An exposed β-strand edge poses a double problem for a binder, which has to satisfy a row of backbone hydrogen-bond donors and acceptors while also accommodating the side chains around them. At this site, greasy and charged side chains lay close together, flanked by a loop and a helical stretch. The target was the nickel-type superoxide dismutase maturation protease of an unclassified Streptomyces, or possibly one domain of it.

Target sequence: MAEQGRGTRVSFGIAEVTGVSMVPTLRHGDQLLVHYGAELRAGDVAVLRHPLQQDLLIVKRLVERRGEGWWVLGDNPDADVVDSRAFGAVPGELVLGRVRIRYRGIRPGRQRSLGVVLSWLVSAVRTVPADRSLSRRLRAR

Starting sequence of the 78-residue minibinder: MVIVSLYLNGKKLHDFEIDTDKPGGRLRYKNDDYEIEAGFAVFDDVLFVLFLVTVYDEDDDDEREYKALVIIDLKDLQ

Predicted structure:
């Protein structure tokens, strides 16, 4: 009794940024497309569970592998960011997904028109690529 | 077939079963708290899904809308 045609599962999330720890890369109010279960690399921006308060989701940059986990830092040089400098490396199982895209500035109006929404998404959508150079600079701080 | 699990702020909303043998289609899910409209298209082994999520708030007239364009290379899945 073999099951045929099992679907492949892909998981994506929408998350809204709060706070300033990722400025200027991400700003309060940005909406993020998060690819859950994606392969993670140094320089990626990721959503993860706070290791000391695991019902809390946070967004940080993956800077360096530490064993099976990650050293994570906020991008903002001007804020008192709570990151791995305070709570240490984050186990890999707490890293939920890689941020692929940020969407900024959802405009009111004819929001149910698919054509208008598609045009706006093209203009307001930005990828969030890995930044290994920034990861290196953040680590040096 | 591809199952796309959609989350909002870490909370799972719904699983969408997408028949990738079709060139496109539309899917919808609604409950008392939110509505999701999804359109998909398949071109050249690439799946595009546009999600529009509307979250209802009866205590405030502040309508929250979320939009996502998901692009999946089907060759990466097999």
């Amino acid at each position: 009794m073999a099951e045929q045609g099992r679907g492949t599962r892909v998981s994506f999330g929408i998350a809204e940024v709060t706070g300033v720890s990722m400025v200027p890369t991400l700003r309060h109010g940005d909406q993020l497309l998060v690819h859950y279960g994606a392969e993670l690399r140094a320089g990626d921006v990721a959503v993860l569970r706070h290791p000391l308060q695991q019902d809390l989701l946070i967004v940080k940059r993956l800077v360096e592998r530490r064993g099976e986990g990650w050293w994570v830092l906020g991008d903002n040089p001007d804020a008192d960011v709570v990151d791995s400098r305070a709570f240490g490396a984050v186990p890999g199982e707490l890293v939920l997904g890689r941020v692929r895209i940020r969407y900024r500035g959802i405009r009111p109006g004819r929001q149910r028109s698919l054509g208008v929404v598609l045009s706006w998404l093209v203009s307001a959508v930005r990828t969030v690529p890995a930044d290994r150079s920034l990861s290196r600079r953040l680590r040096a701080r | 077939m591809v199952i796309v699990s959609l989350y909002l702020n870490g909370k799972k909303l719904h699983d969408f079963e997408i028949d990738t043998d079709k060139p496109g289609g539309r899917l919808r899910y609604k409950n008392d708290d939110y509505e999701i409209e999804a359109g998909f298209a398949v071109f050249d082994d690439v799946l595009f899904v546009l999600f529009l999520v509307t979250v209802y708030d009866e205590d405030d007239d502040d309508e929250r809308e979320y939009k996502a364009l998901v692009i999946i290379d089907l060759k990466d899945l097999q």

All structures were predicted, and every effect came from comparing computed interface scores, with nothing measured.

In the starting model, the binder's first strand paired with the target backbone from T8 to I14. Its sixth strand lay against target I14, Q31, L33 and Y103, and binder D15 and R64 formed salt bridges with target R9 and E16, respectively. Each variant was built on and compared with the baseline, meaning the best design up to that point.

Y7I, in the first strand, came out behind in the prediction. Isoleucine kept the backbone hydrogen bonds to target F12 and I14 and still touched target Y36, but no longer packed against F12. The shorter aliphatic side chain probably covered this aromatic patch less well.

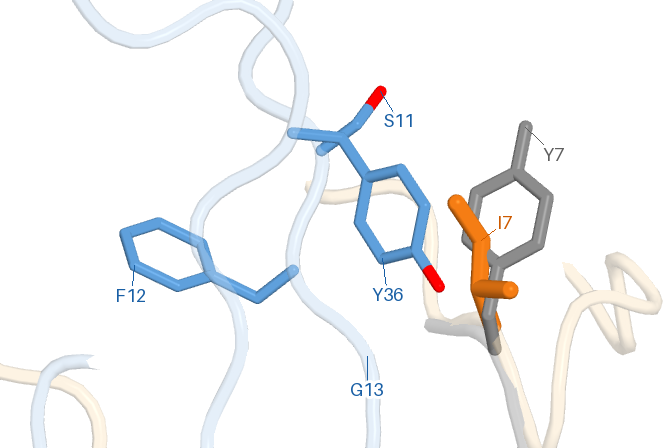
Y7I near target F12 and Y36, with the old side chain gray, the new one orange and target residues blue. Each close-up shows one of several predicted models, with close polar atoms joined by dashes; the text goes by what most predictions agree on, which may be fewer bonds.

K67R, in the sixth strand, was predicted to strengthen binding and became the baseline. Lysine had rested against target W120, and arginine kept that contact while also reaching target Q111. Since the charge was unchanged, the gain plausibly came from the longer reach and broad, flat guanidinium group.

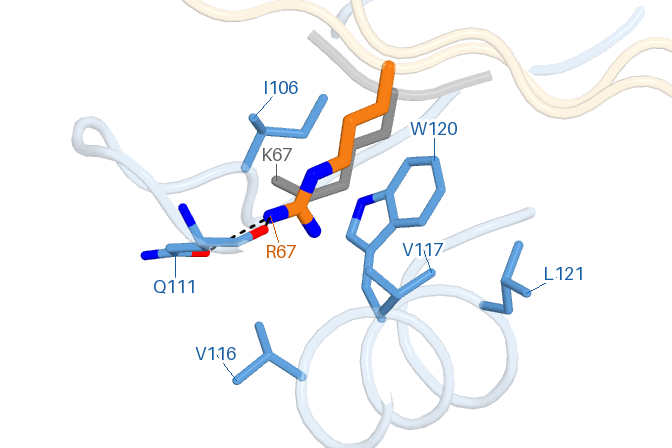
K67R with target Q111 and W120.

L8F/E65K underperformed in silico. Phenylalanine met target I14 just as leucine had. Lysine stayed against target G109 but lost the backbone hydrogen bond to target Q31, and binder N9 lost its bond to the backbone of target E16. A positive charge may have been unwelcome beside the target's arginine-rich loop, although the pair did not isolate either edit.

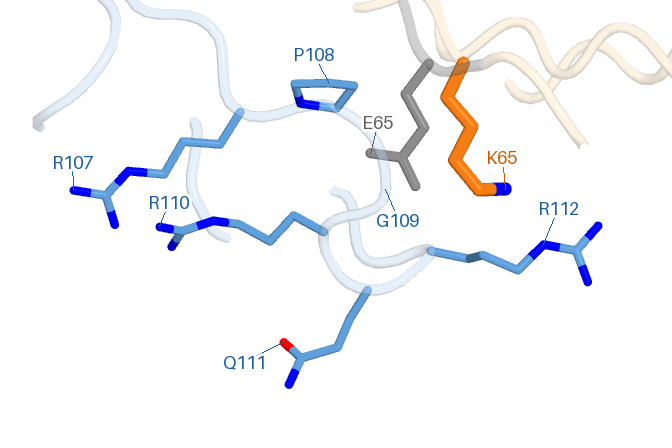
E65K beside the target loop from R107 to R112.

E65R/Y66T fell far behind in the prediction. Arginine held no stable contact with the target, giving up both Q31 and G109. Threonine still touched target I14 and hydrogen-bonded to target Q31, where tyrosine had packed against both. The charge reversal, the loss of the broad ring or both could have been responsible.

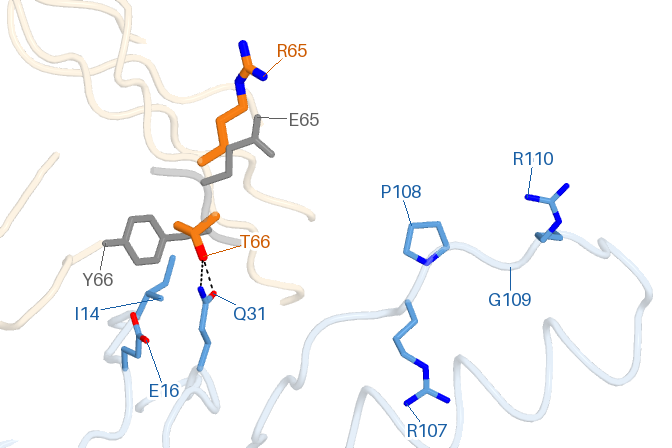
E65R/Y66T with target I14, E16, Q31 and G109.

L69P/L77Q was about level with the baseline by the score. Proline, which has no amide hydrogen, lost the backbone bond to target Y103 but packed against target Y103, W120 and L121, and binder R67 picked up a backbone bond to Y103. Glutamine touched target T8 as leucine had. Gains and losses may have cancelled, and the pair was not kept.

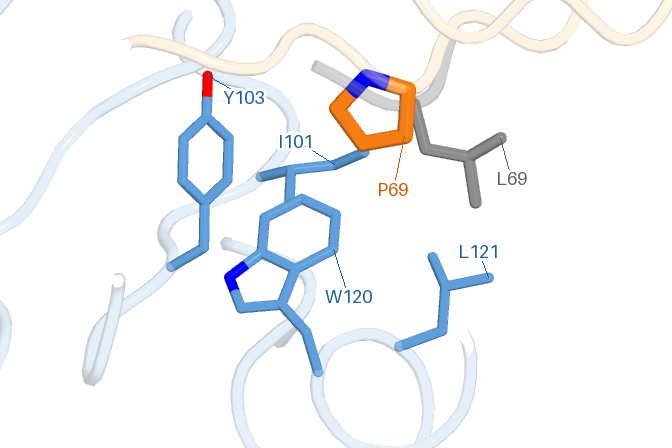
L69P among target Y103, W120 and L121.

L6V was expected to reduce affinity by a large margin. Leucine had only grazed target F12 and I14, whereas valine packed against F12. Nearby, target V10 lost its contact with binder V4 and gained one with binder I72. These shifts did not explain so large a drop, but a smaller side chain may have altered how the first strand sat.

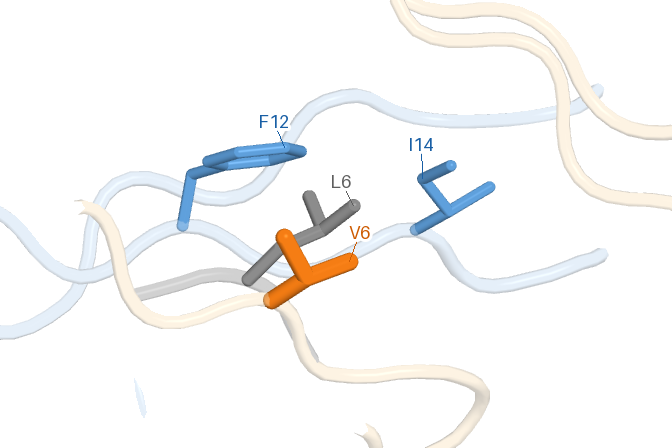
L6V with target F12 and I14.

V49A, in the fifth strand, made no real difference in silico. Neither residue had a lasting contact with the target. Small packing shifts around target V10 and L33 appeared to matter little, and valine stayed.

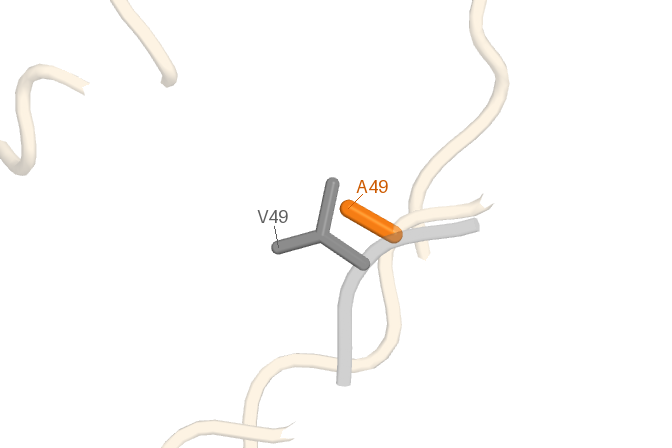
V49A, with no target residue close enough to draw.

G39Y/F43E came out ahead in the prediction, and both edits entered the baseline. Neither of these fourth-strand positions touched the target consistently before or after, so contacts did not explain the gain. Tyrosine suits a β-strand better than glycine and might have steadied the sheet, but neither edit was tried alone.

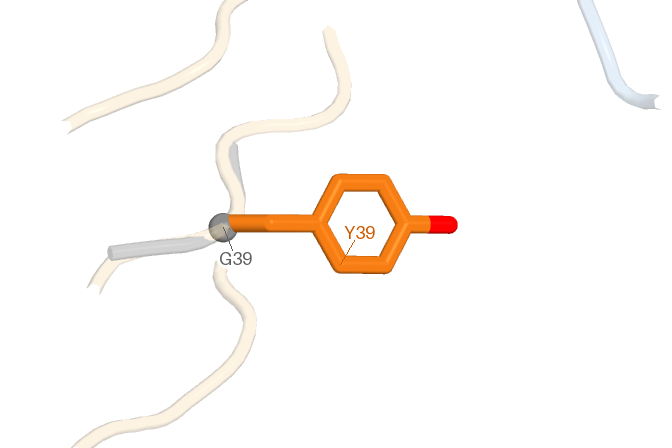
G39Y, with no target residue near enough to show.

A41I, in the same strand, left predicted binding essentially unchanged and was not adopted. The added bulk found no target contact. Binder M1 lost its backbone pairing with target T8, suggesting that this end of the strand pair counted for little.

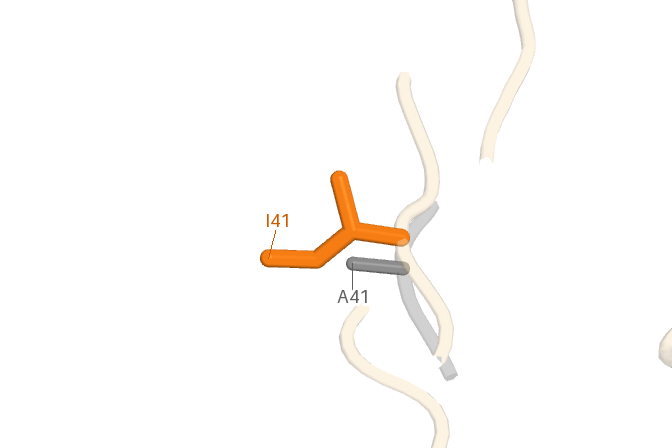
A41I, with no target residue within drawing range.

L52Q/E65R was inferior by the score. In this baseline, leucine packed against target Q111 and V117, while glutamine only brushed Q111. Glutamate had packed against target P108 and Q111 and hydrogen-bonded to the backbone of target G109. Arginine kept only the backbone bond to target Q31. Both edits thus loosened the hold on the loop, and their shares could not be separated.

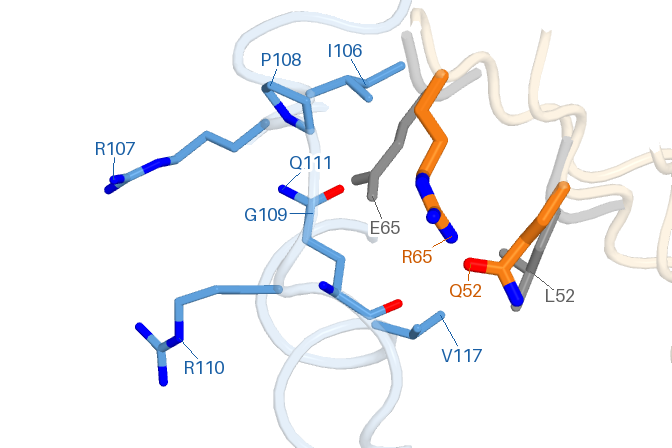
L52Q/E65R with target P108, G109, Q111 and V117.

V70I performed about as well as the baseline in silico. Both side chains packed against target F12 and L33. This hydrophobic patch apparently had room for the extra carbon without rewarding it, so valine remained.

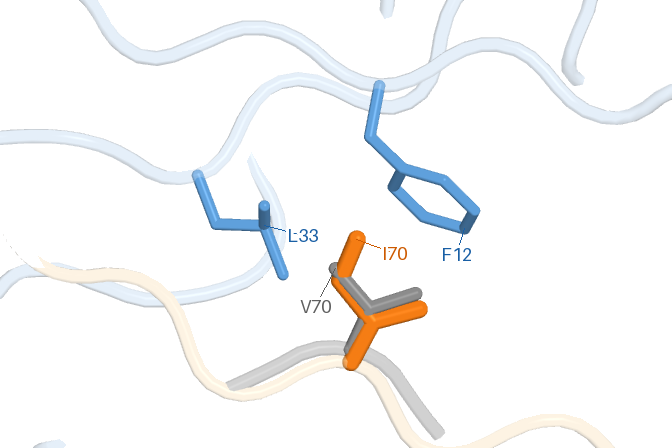
V70I against target F12 and L33.

L8F/D15W was predicted to weaken binding greatly. Phenylalanine again kept the contact with target I14, but tryptophan gave up the salt bridge to target R9 and offered no stable contact in return. Hydrogen bonds from binder S5 to target R9 and from binder N9 to target E16 also disappeared. Losing the counter-charge for R9 was a plausible cause, though L8F may have contributed: the N9 bond vanished in both variants that carried it.

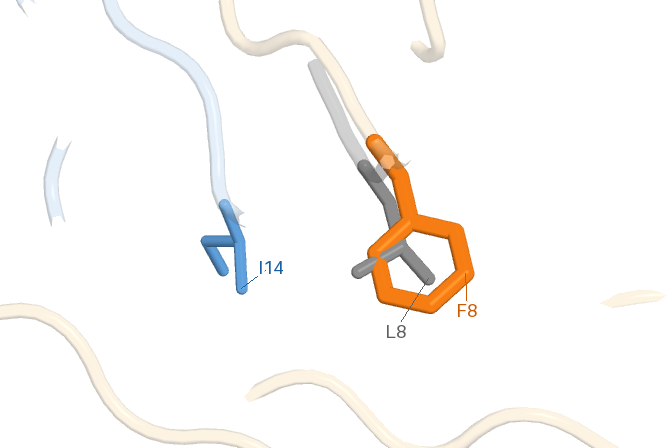
L8F beside target I14.

Y7F/L52I came out behind the baseline in the prediction. Phenylalanine preserved the backbone bonds and the packing against target F12 and Y36. Isoleucine traded target Q111 and V117 for R112, and binder R67 lost a hydrogen bond to Q111. The visible changes pointed toward position 52, but a cost from removing the tyrosine hydroxyl could not be excluded.

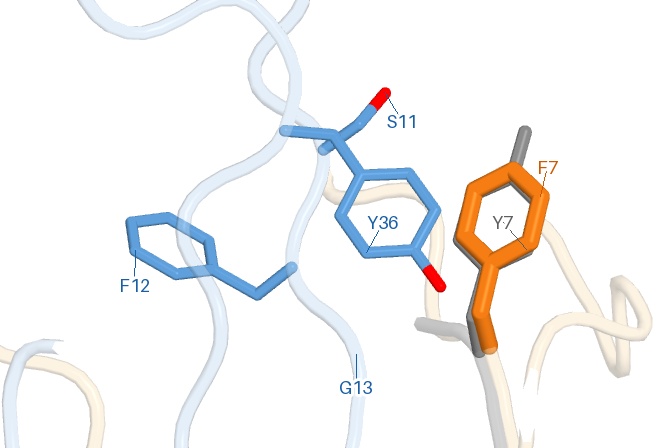
Y7F with target F12 and Y36.

L6P was expected to reduce affinity. Proline packed against target F12, where leucine had touched target I14. Binder V4 and F51 also gained contact with F12, while the M1 pairing with target T8 and the V70 contact with target L33 were lost. Like valine, proline is smaller than leucine and may have repositioned the strand.

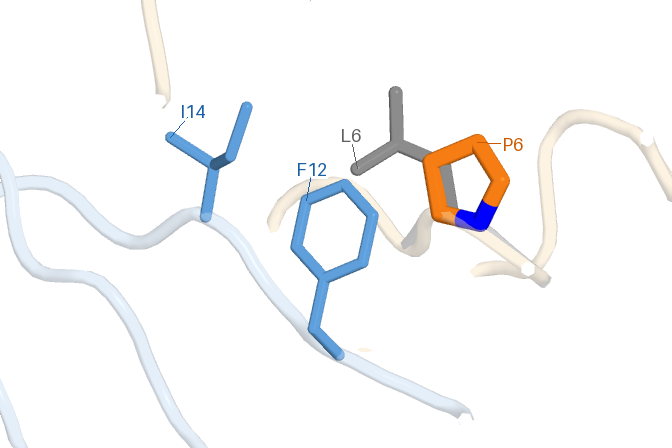
L6P between target F12 and I14.

S5Y underperformed the baseline in silico. Tyrosine kept the backbone pairing and a hydrogen bond to target R9, and added packing against that arginine. However, binder D15 lost its salt bridge to R9. The ring probably drew the arginine away from its partner, a cost that relieving the like-charge approach of binder K12 did not offset.

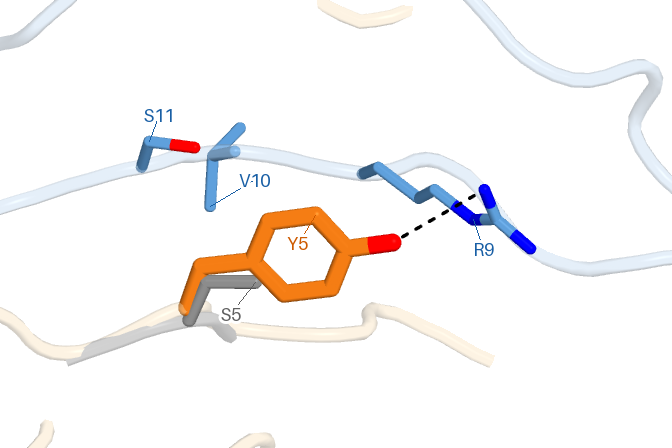
S5Y with target R9, V10 and S11.

L69D was superior by the score and became the baseline. Aspartate gave up leucine's contact with target L121, but kept the backbone bond to target Y103 and added packing and a further hydrogen bond there. The pose shifted too: binder Y39 now lay against target V117 and W120, and binder E35 bonded through the backbone to target R112. Some contacts lapsed, including binder Y7 with target F12. A carboxylate is a good partner for a tyrosine hydroxyl, and the new bond and broader footing probably outweighed those losses.

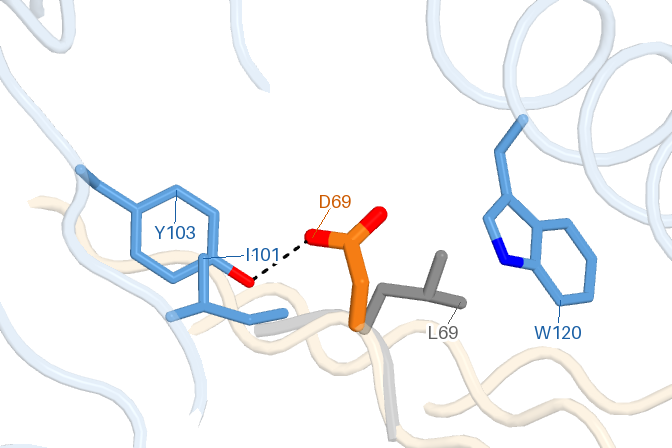
L69D with target I101, Y103 and W120, the old binder laid onto the new pose.

V49A, tried again on this baseline, was once more neutral in the prediction and was not kept. Valine and alanine both only skimmed target W120, and the loss of binder V70's contact with target L33 carried no evident cost.

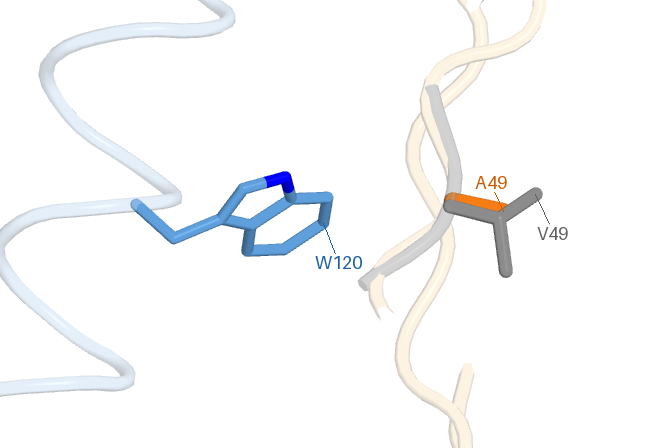
V49A near target W120.

L6F was roughly equal to the baseline by the score, and leucine stayed. Phenylalanine packed against target G13, where leucine had grazed target F12, and binder I72 lost touch with target V10. Together with the valine and proline variants, this suggested that position 6 needed bulk more than any particular target contact.

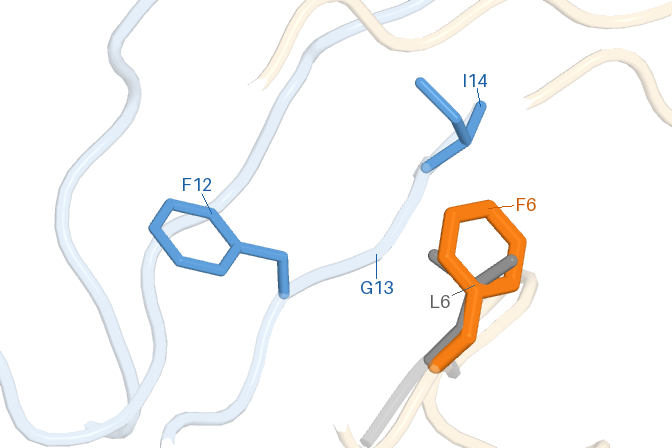
L6F with target F12, G13 and I14.

V46I/V49A was not expected to change affinity appreciably. Position 46 formed no steady interaction with the target as either residue, and position 49 remained at the fringe of target W120. Neither edit was carried forward.

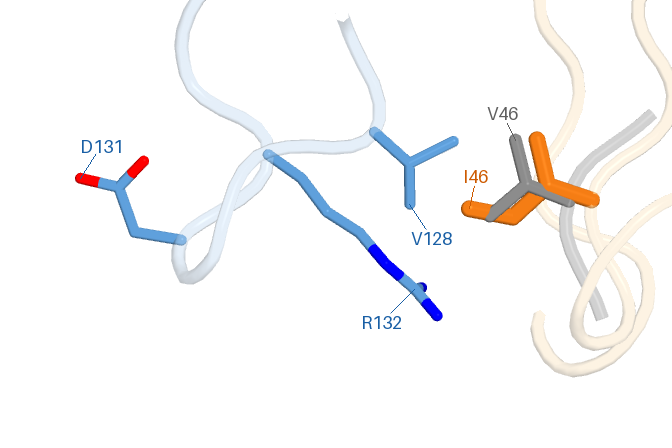
V46I near target V128, D131 and R132.

The best design overall was therefore the baseline carrying G39Y/F43E/K67R/D69 in place of L69, that is, G39Y/F43E/K67R/L69D. It came out far ahead of the start in the prediction, with a confidently modelled interface.

Final sequence: MVIVSLYLNGKKLHDFEIDTDKPGGRLRYKNDDYEIEAYFAVEDDVLFVLFLVTVYDEDDDDEREYRADVIIDLKDLQ

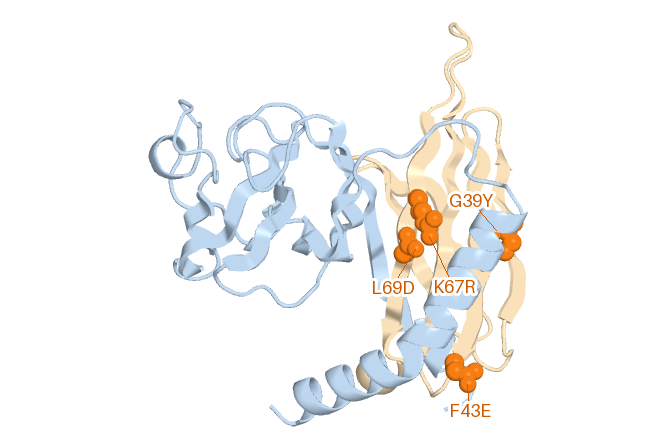
The final complex, with the target pale blue, the binder pale orange and side chains that differ from the start as orange spheres.

The predictions favored a binder that paired its first strand with the target from T8 to I14. Along that strand they preferred a small polar residue at binder position 5, leucine-sized or larger bulk at 6 and tyrosine at 7. Acidic D15 supplied a partner for target R9. In the sixth strand they favored arginine at 67, aspartate at 69 against target Y103, and valine or isoleucine at 70 on target F12 and L33. E65, Y66 and L52 also appeared worth keeping beside target Q31 and the loop around Q111, though that evidence came only from paired edits. In the final model, Y39 covered target V117 and W120 and E43 touched target V128, while modest aliphatic changes at 41, 46 and 49 had brought nothing. The predictions argued against shrinking position 6, crowding or removing the salt bridge to target R9, and, less directly, placing a positive charge at 65 beside the target's arginine-rich loop.